Student: What surface does this minibinder cover on its target, dual specificity protein phosphatase 13-like from Cyprininae?

Target: CFNSCILSICRSVANDRFSVWKLGITRVLNAAHGKMHCQGSHQFYGSTVEYYGVPADDSPSFNLSVYFHPCADYIKEVLSSPGERVLVHCAVGVSRSASLVLAYLMIHQHLSLLEAIKTVKEHRWIFPNRGFLKQLRALDATLR

Starting binder: QLSKEFIKKAKALVKRLYKSAKRNGKLTEELTNIFEEILDWLDEEEDDDDDDWLAIIQLLIESALEFIEKAAKQ

Predicted structure:
């Protein structure tokens, strides 16, 4: 997908340098940086892949919203560069990373939260936790 | 407030998928947590009557259950 933020439904793609290379991924946004079952770092992927780590917990009480704009800007930068492909992942791939992709679509593609969800679900299922979904709802209200 | 019909259908589907996964030895902690989150949404009493918000919740639950059902057939 041309707009693809590639969401992993499991950590096996993100933890496999060969799969990352085969998919042509040049940038990684790891929403579970330093968390269990997520090994990502600049050193792990080497010099051909740029890395951006966010140390998010998949918890309704974790404030993911402070990362919405910085991560949205990062995703926009990558996707505006020809030939660049970004993998946006976390451990499971349906909550933390999905929420950051939704924020990108809302902030820079000007979609409502509902429109953003409809767009992403066409490519993969997502299930942001209740706290993240409420934080995205608050973002939606501020962008109106 | 999600419709009573949707809540009834979604809970029935969750019970069926849960039993199938348990019977087949495929009930992981991750899958259990997903079922629990879905049930939490179905039982939650929201003060907010925003139609877009309820539509979002329903869409996410439907998508998750559809995915789980397809994965169970593989």
């Amino acid at each position: 997908c041309f707009n693809s933020c590639i969401l992993s439904i499991c950590r096996s793609v993100a933890n496999d340098r060969f799969s990352v290379w085969k998919l042509g991924i040049t940038r990684v946004l790891n929403a579970a940086h330093g968390k269990m079952h997520c090994q990502g770092s600049h050193q792990f992927y080497g010099s051909t892949v740029e890395y951006y780590g966010v140390p998010a917990d998949d918890s309704p009480s974790f404030n993911l919203s402070v990362y919405f704009h910085p991560c949205a800007d990062y995703i926009k930068e990558v996707l505006s560069s020809p030939g660049e492909r970004v993998l946006v992942h976390c451990a499971v791939g349906v909550s933390r990373s999905a929420s950051l992709v939704l924020a990108y679509l809302m902030i820079h593609q000007h979609l409502s939260l509902l429109e953003a969800i409809k767009t992403v679900k066409e490519h993969r299922w997502i299930f942001p936790n209740r706290g993240f979904l409420k934080q995205l709802r608050a973002l939606d209200a501020t962008l109106r | 407030q999600l419709s009573k019909e949707f809540i009834k259908k979604a809970k029935a589907l969750v019970k069926r998928l849960y039993k199938s996964a348990k019977r087949n030895g495929k009930l992981t902690e991750e899958l259990t947590n997903i079922f629990e989150e879905i049930l939490d949404w179905l039982d939650e009493e929201e003060d907010d009557d925003d139609d877009d918000w309820l539509a979002i919740i329903q869409l996410l639950i439907e998508s998750a259950l559809e995915f789980i059902e397809k994965a169970a057939k593989q």

Tutor: Mainly two target helices and the loop between them, with hydrophobic L113, L114, I117, W125, F127 and L133 alongside basic R130, K134 and R137. The binder meets them with its second and third helices and an acidic connecting loop. All structures and binding outcomes here are computed, not measured.

Student: Each step alters the parent, the best design so far. What does E46D do in the binder's loop?

Tutor: It comes out ahead in the prediction and joins the parent. E46 only grazes target K134, whereas the shorter D46 forms a salt bridge with target R130. The pose also shifts, letting binder W41 hydrogen-bond to the backbone of target P128, so the benefit may extend beyond the new bridge.

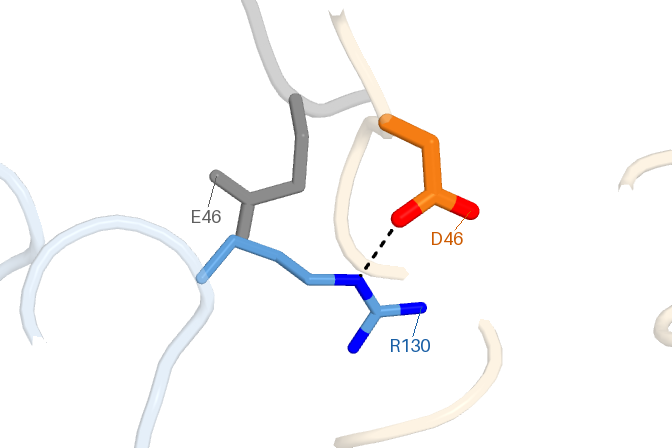
E46D beside target R130, with the old side chain gray, the new one orange and the target blue. Throughout, dashed lines are the polar contacts of just the one model drawn; the description keeps to bonds found in a majority of the models.

Student: What about E37P, I56V and A64G together?

Tutor: They are far inferior by the score. In helix 2, position 37 gives up most of its packing on target W125 and F127. In helix 3, V56 keeps only L114 from isoleucine's target partners, and G64 leaves F127. Proline and glycine also tend to destabilize helices.

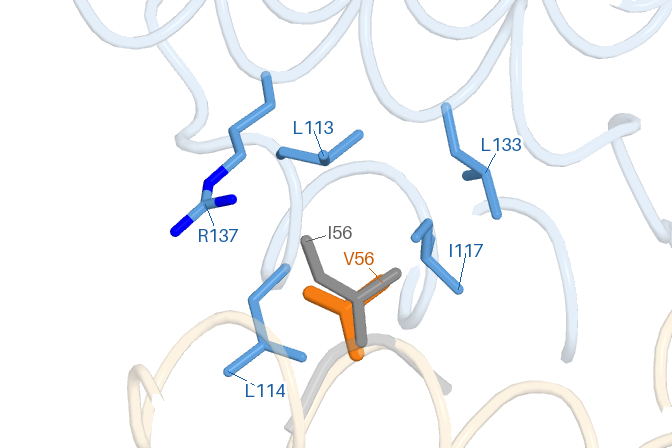
I56V with target L113, L114, I117, L133 and R137.

Student: And W53T, I57F and S63D in helix 3?

Tutor: The prediction puts them far behind. W53 lies across target R130, L133, K134 and R137, while threonine offers just a hydrogen bond to R137. F57 moves from target R130 to L133, and D63 pairs with target K121, apparently without replacing the broad ring.

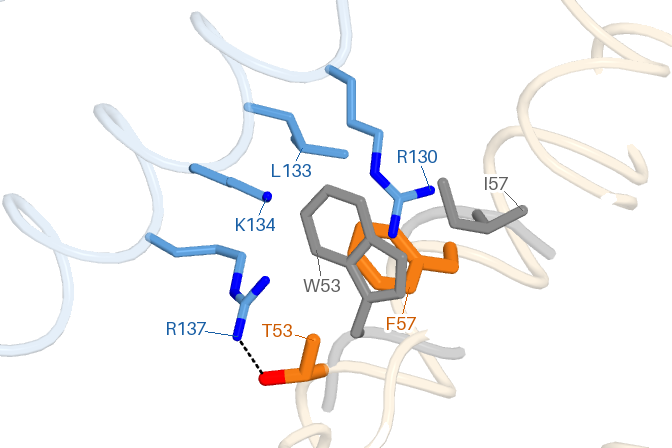
W53T and I57F with target R130, L133, K134 and R137.

Student: What happens with W41F alone, in helix 2?

Tutor: It is predicted to be deleterious. Phenylalanine still rests on target F127 and R130 and adds L133, but it lacks tryptophan's ring NH. The hydrogen bond to the target's P128 backbone disappears, a plausible cost in this parent.

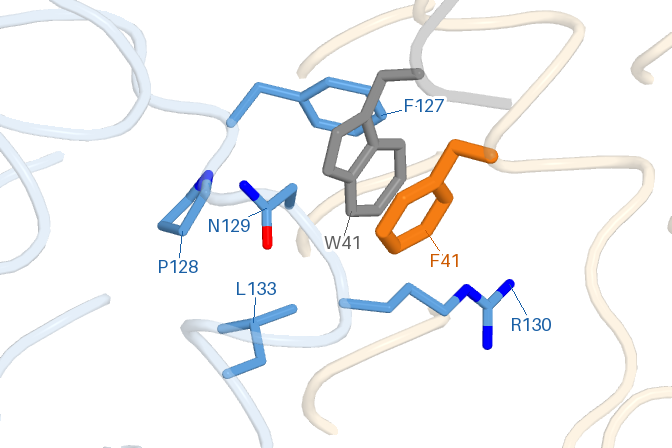
W41F with target F127, P128, R130 and L133.

Student: How do I34R, E44Q and W53V fare?

Tutor: Far behind the parent in the prediction. R34 keeps isoleucine's contact with target W125 and adds V92, V94 and a salt bridge to D58. But neutral Q44 cannot keep the bridge to target R130, and V53 hardly reaches R137. Shrinking W53 is again a suspect.

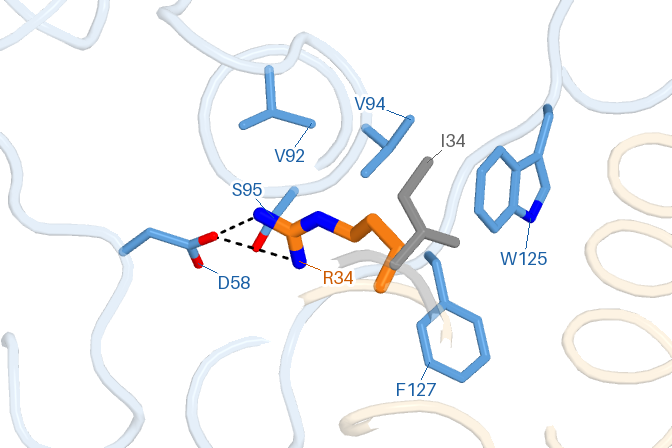
I34R with target D58, V92, V94 and W125.

Student: Suppose the loop takes E44K, D46E and D48S.

Tutor: That design is inferior by the score. All three positions lose their salt bridges, 44 and 46 to target R130 and 48 to target R137. K44 also puts positive charge next to R130, which suggests this basic patch prefers acids.

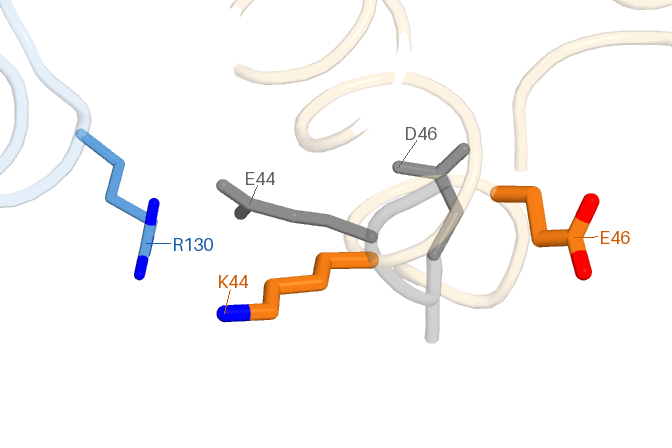
E44K and D46E with target R130.

Student: What of K22R, I34R and F67W?

Tutor: They come out behind in the prediction. Position 22, in helix 1, has no lasting target contact either way. R34 leaves target W125 and merely brushes V94. W67 retains target R124 and W125, adding H123 and a hydrogen bond to the K121 backbone, so extra contacts alone do not ensure a gain.

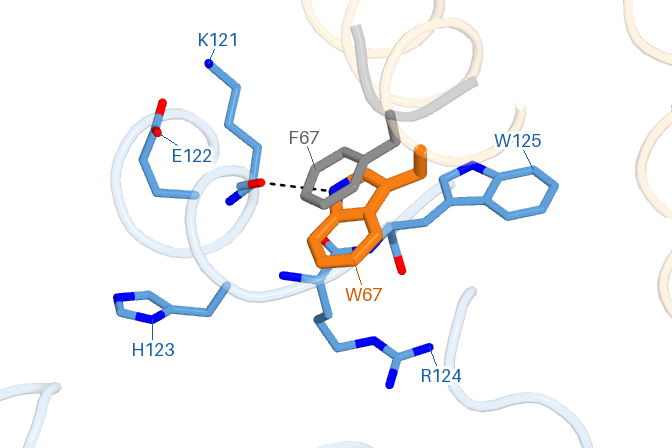
F67W with target K121, H123, R124 and W125.

Student: And E37R, I38V and E44Y?

Tutor: The set is predicted to be deleterious. R37 leaves target W125 but bridges to D58 and hydrogen-bonds to the F127 backbone. Meanwhile the shorter V38 loses target F127, and uncharged Y44 loses target R130. Those losses may outweigh the new pairing.

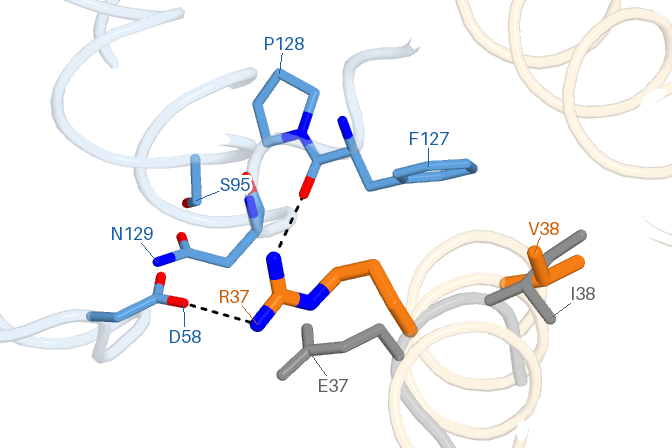
E37R and I38V with target D58, F127 and N129.

Student: What comes of L42F, I56K and F67Q?

Tutor: They are far inferior by the score. No reliable binding arrangement emerges, so there are no new contacts to read. In the parent, L42 skims target R130, F67 lies on R124 and W125, and I56 sits among L113, L114 and L133. Lysine's charge would probably suit those leucines poorly.

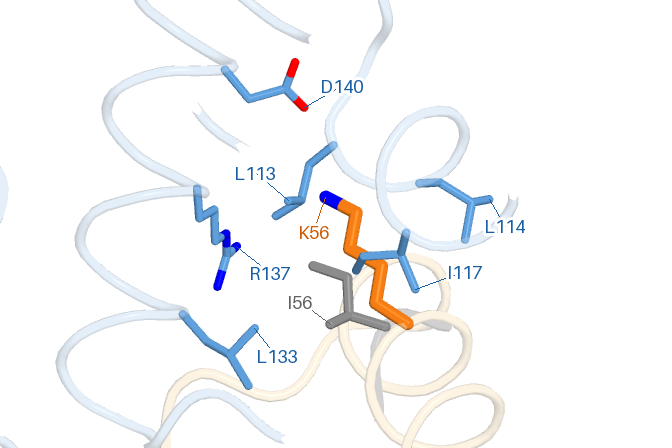
I56K with target L113, L114, I117 and L133.

Student: How about N33R, W41F and A64S?

Tutor: This combination is predicted to be beneficial, and all three swaps enter the parent. N33 has no steady partner, but R33, in helix 2, forms a salt bridge with target D58. Position 64 trades packing on target F127 for packing and a hydrogen bond on W125. F41 keeps target F127 and R130, again without the P128 bond. Since W41F alone falls behind, its companions or the combination likely supply the gain.

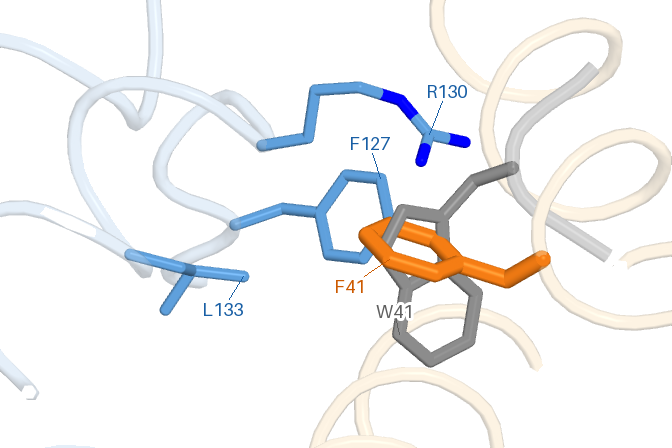
W41F with target F127, R130 and L133.

Student: From that parent, what do E37M, D52E and F67W do?

Tutor: The prediction places them behind it. M37 stays on target F127 but loses glutamate's salt bridge and backbone hydrogen bond with R130. In helix 3, D52 pairs with target R144, whereas the longer E52 sits near target D140, where like charges may repel. W67 adds target R124 to W125.

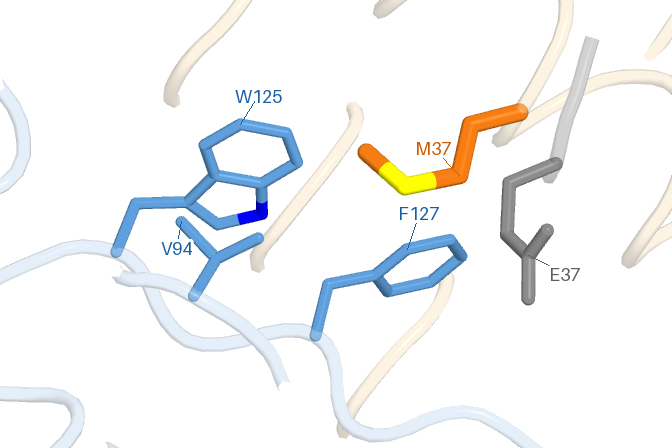
E37M with target V94, W125 and F127.

Student: And E30D, I56P and L59N?

Tutor: They come out far behind in the prediction. The shorter D30 loses target V92. P56 loses target I117 and may distort helix 3. Nearby, L59 covers target I117, K118 and K121, while polar N59 touches L114 and hydrogen-bonds to K121, so both positions withdraw from I117.

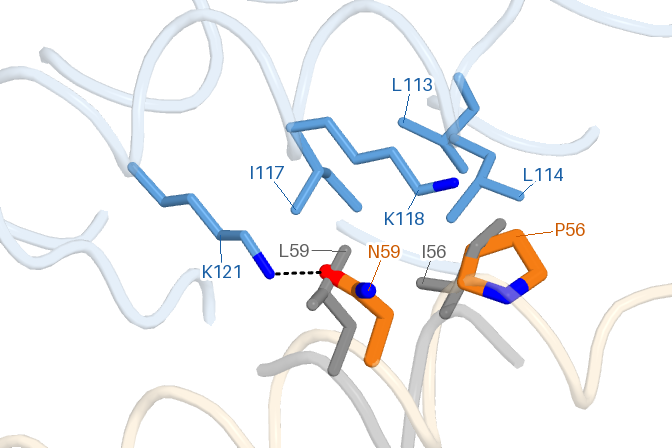
L59N and I56P with target L113, L114, I117, K118 and K121.

Student: What follows from F41G, A55S and F67I?

Tutor: A design far inferior by the score. Position 55 still only grazes target L114, and position 67 still meets target W125. Glycine, however, removes the ring resting on target F127 and R130, making F41G the likeliest cause.

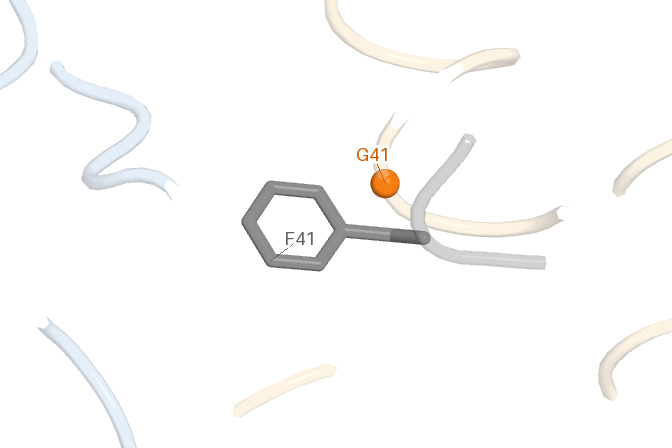
F41G, with no target residue near enough to be drawn.

Student: What about E30D, I38S and D52K?

Tutor: They are predicted to be strongly deleterious. D30 again loses target V92, and small, polar S38 scarcely reaches target F127, which isoleucine covers. K52 reverses the charge and forfeits the bridge to target R144. Any of these could contribute.

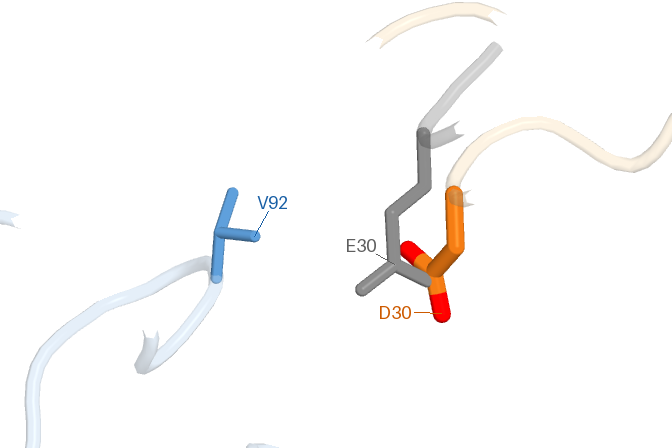
E30D with target V92.

Student: And L60F by itself, in helix 3?

Tutor: It lands far behind in the prediction. L60 nestles among target I117, I126, F127, P128 and L133. Phenylalanine keeps all but F127, while binder I34 also loses F127 and binder R33 loses target D58. The bulkier ring probably fits poorly and displaces helix 2.

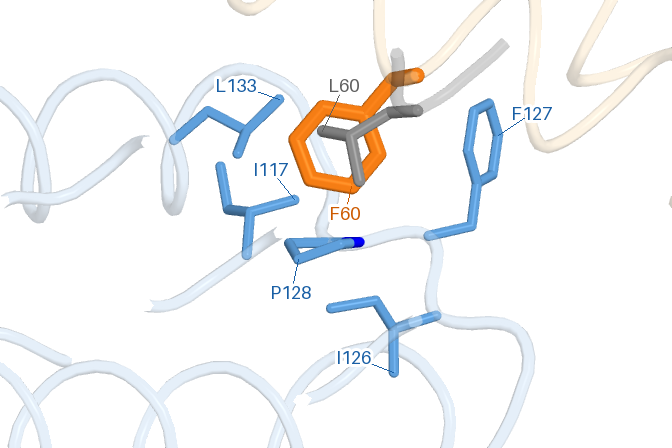
L60F with target I117, I126, F127, P128 and L133.

Student: How do F41L, I56E and L59E compare?

Tutor: By the score, they are far inferior. L41 retains target F127 and R130. E56 keeps isoleucine's neighbors, but brings charge against target L113, L114 and I117 and near acidic D140. E59 leaves target I117 and bridges to K121, which seems too little to offset charging this hydrophobic patch.

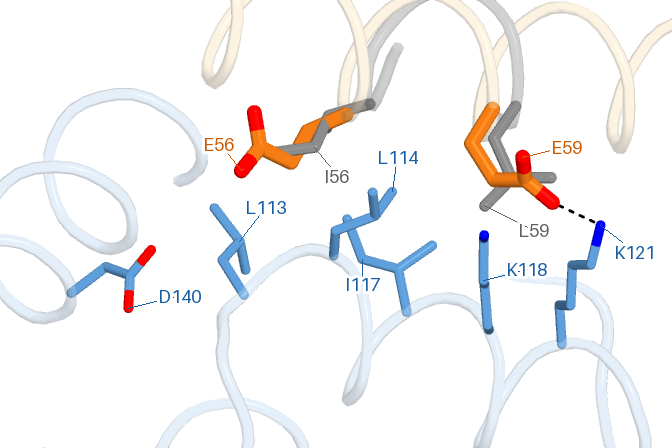
I56E and L59E with target L113, L114, I117, K121 and D140.

Student: Which design is best overall?

Tutor: The one carrying E46D, N33R, W41F and A64S, which comes out far ahead of the start in the prediction, with a confidently modeled interface.

Final binder: QLSKEFIKKAKALVKRLYKSAKRNGKLTEELTRIFEEILDFLDEEDDDDDDDWLAIIQLLIESSLEFIEKAAKQ

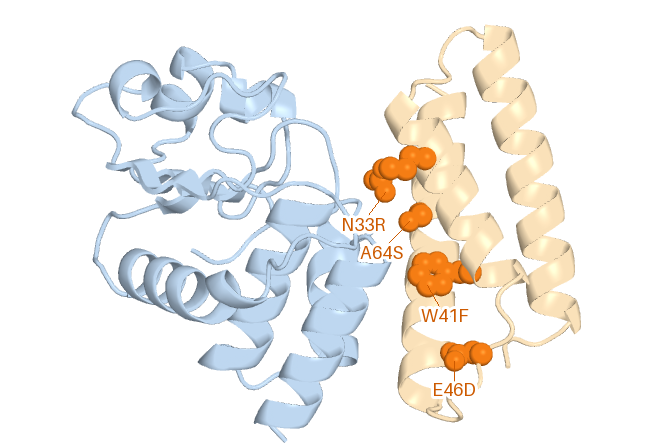
The final complex, with the target pale blue, the binder pale orange and side chains that differ from the start as orange spheres.

Student: So what does this target want from a binder?

Tutor: The predictions favor a hydrophobic center: aliphatic binder I56, L59 and L60 around target I117, W53 across target L133, K134 and R137, and I34, I38 and an aromatic residue at 41 on target F127. Binder S64, F67 and I68 cover target W125.

Around that center, they favor complementary charges: binder E37 and E44 for target R130, D48 and D50 for R137, D52 for R144, and R33 for D58. Aspartate is preferred at binder 46, though its bridge does not persist in the final model.

They disfavor phenylalanine at binder 60. With less certainty, because these swaps come in groups, they also disfavor small residues at 38, 41 and 53, charge at 56, proline or glycine in the contacting helices, and removing the acids that face the target's arginines.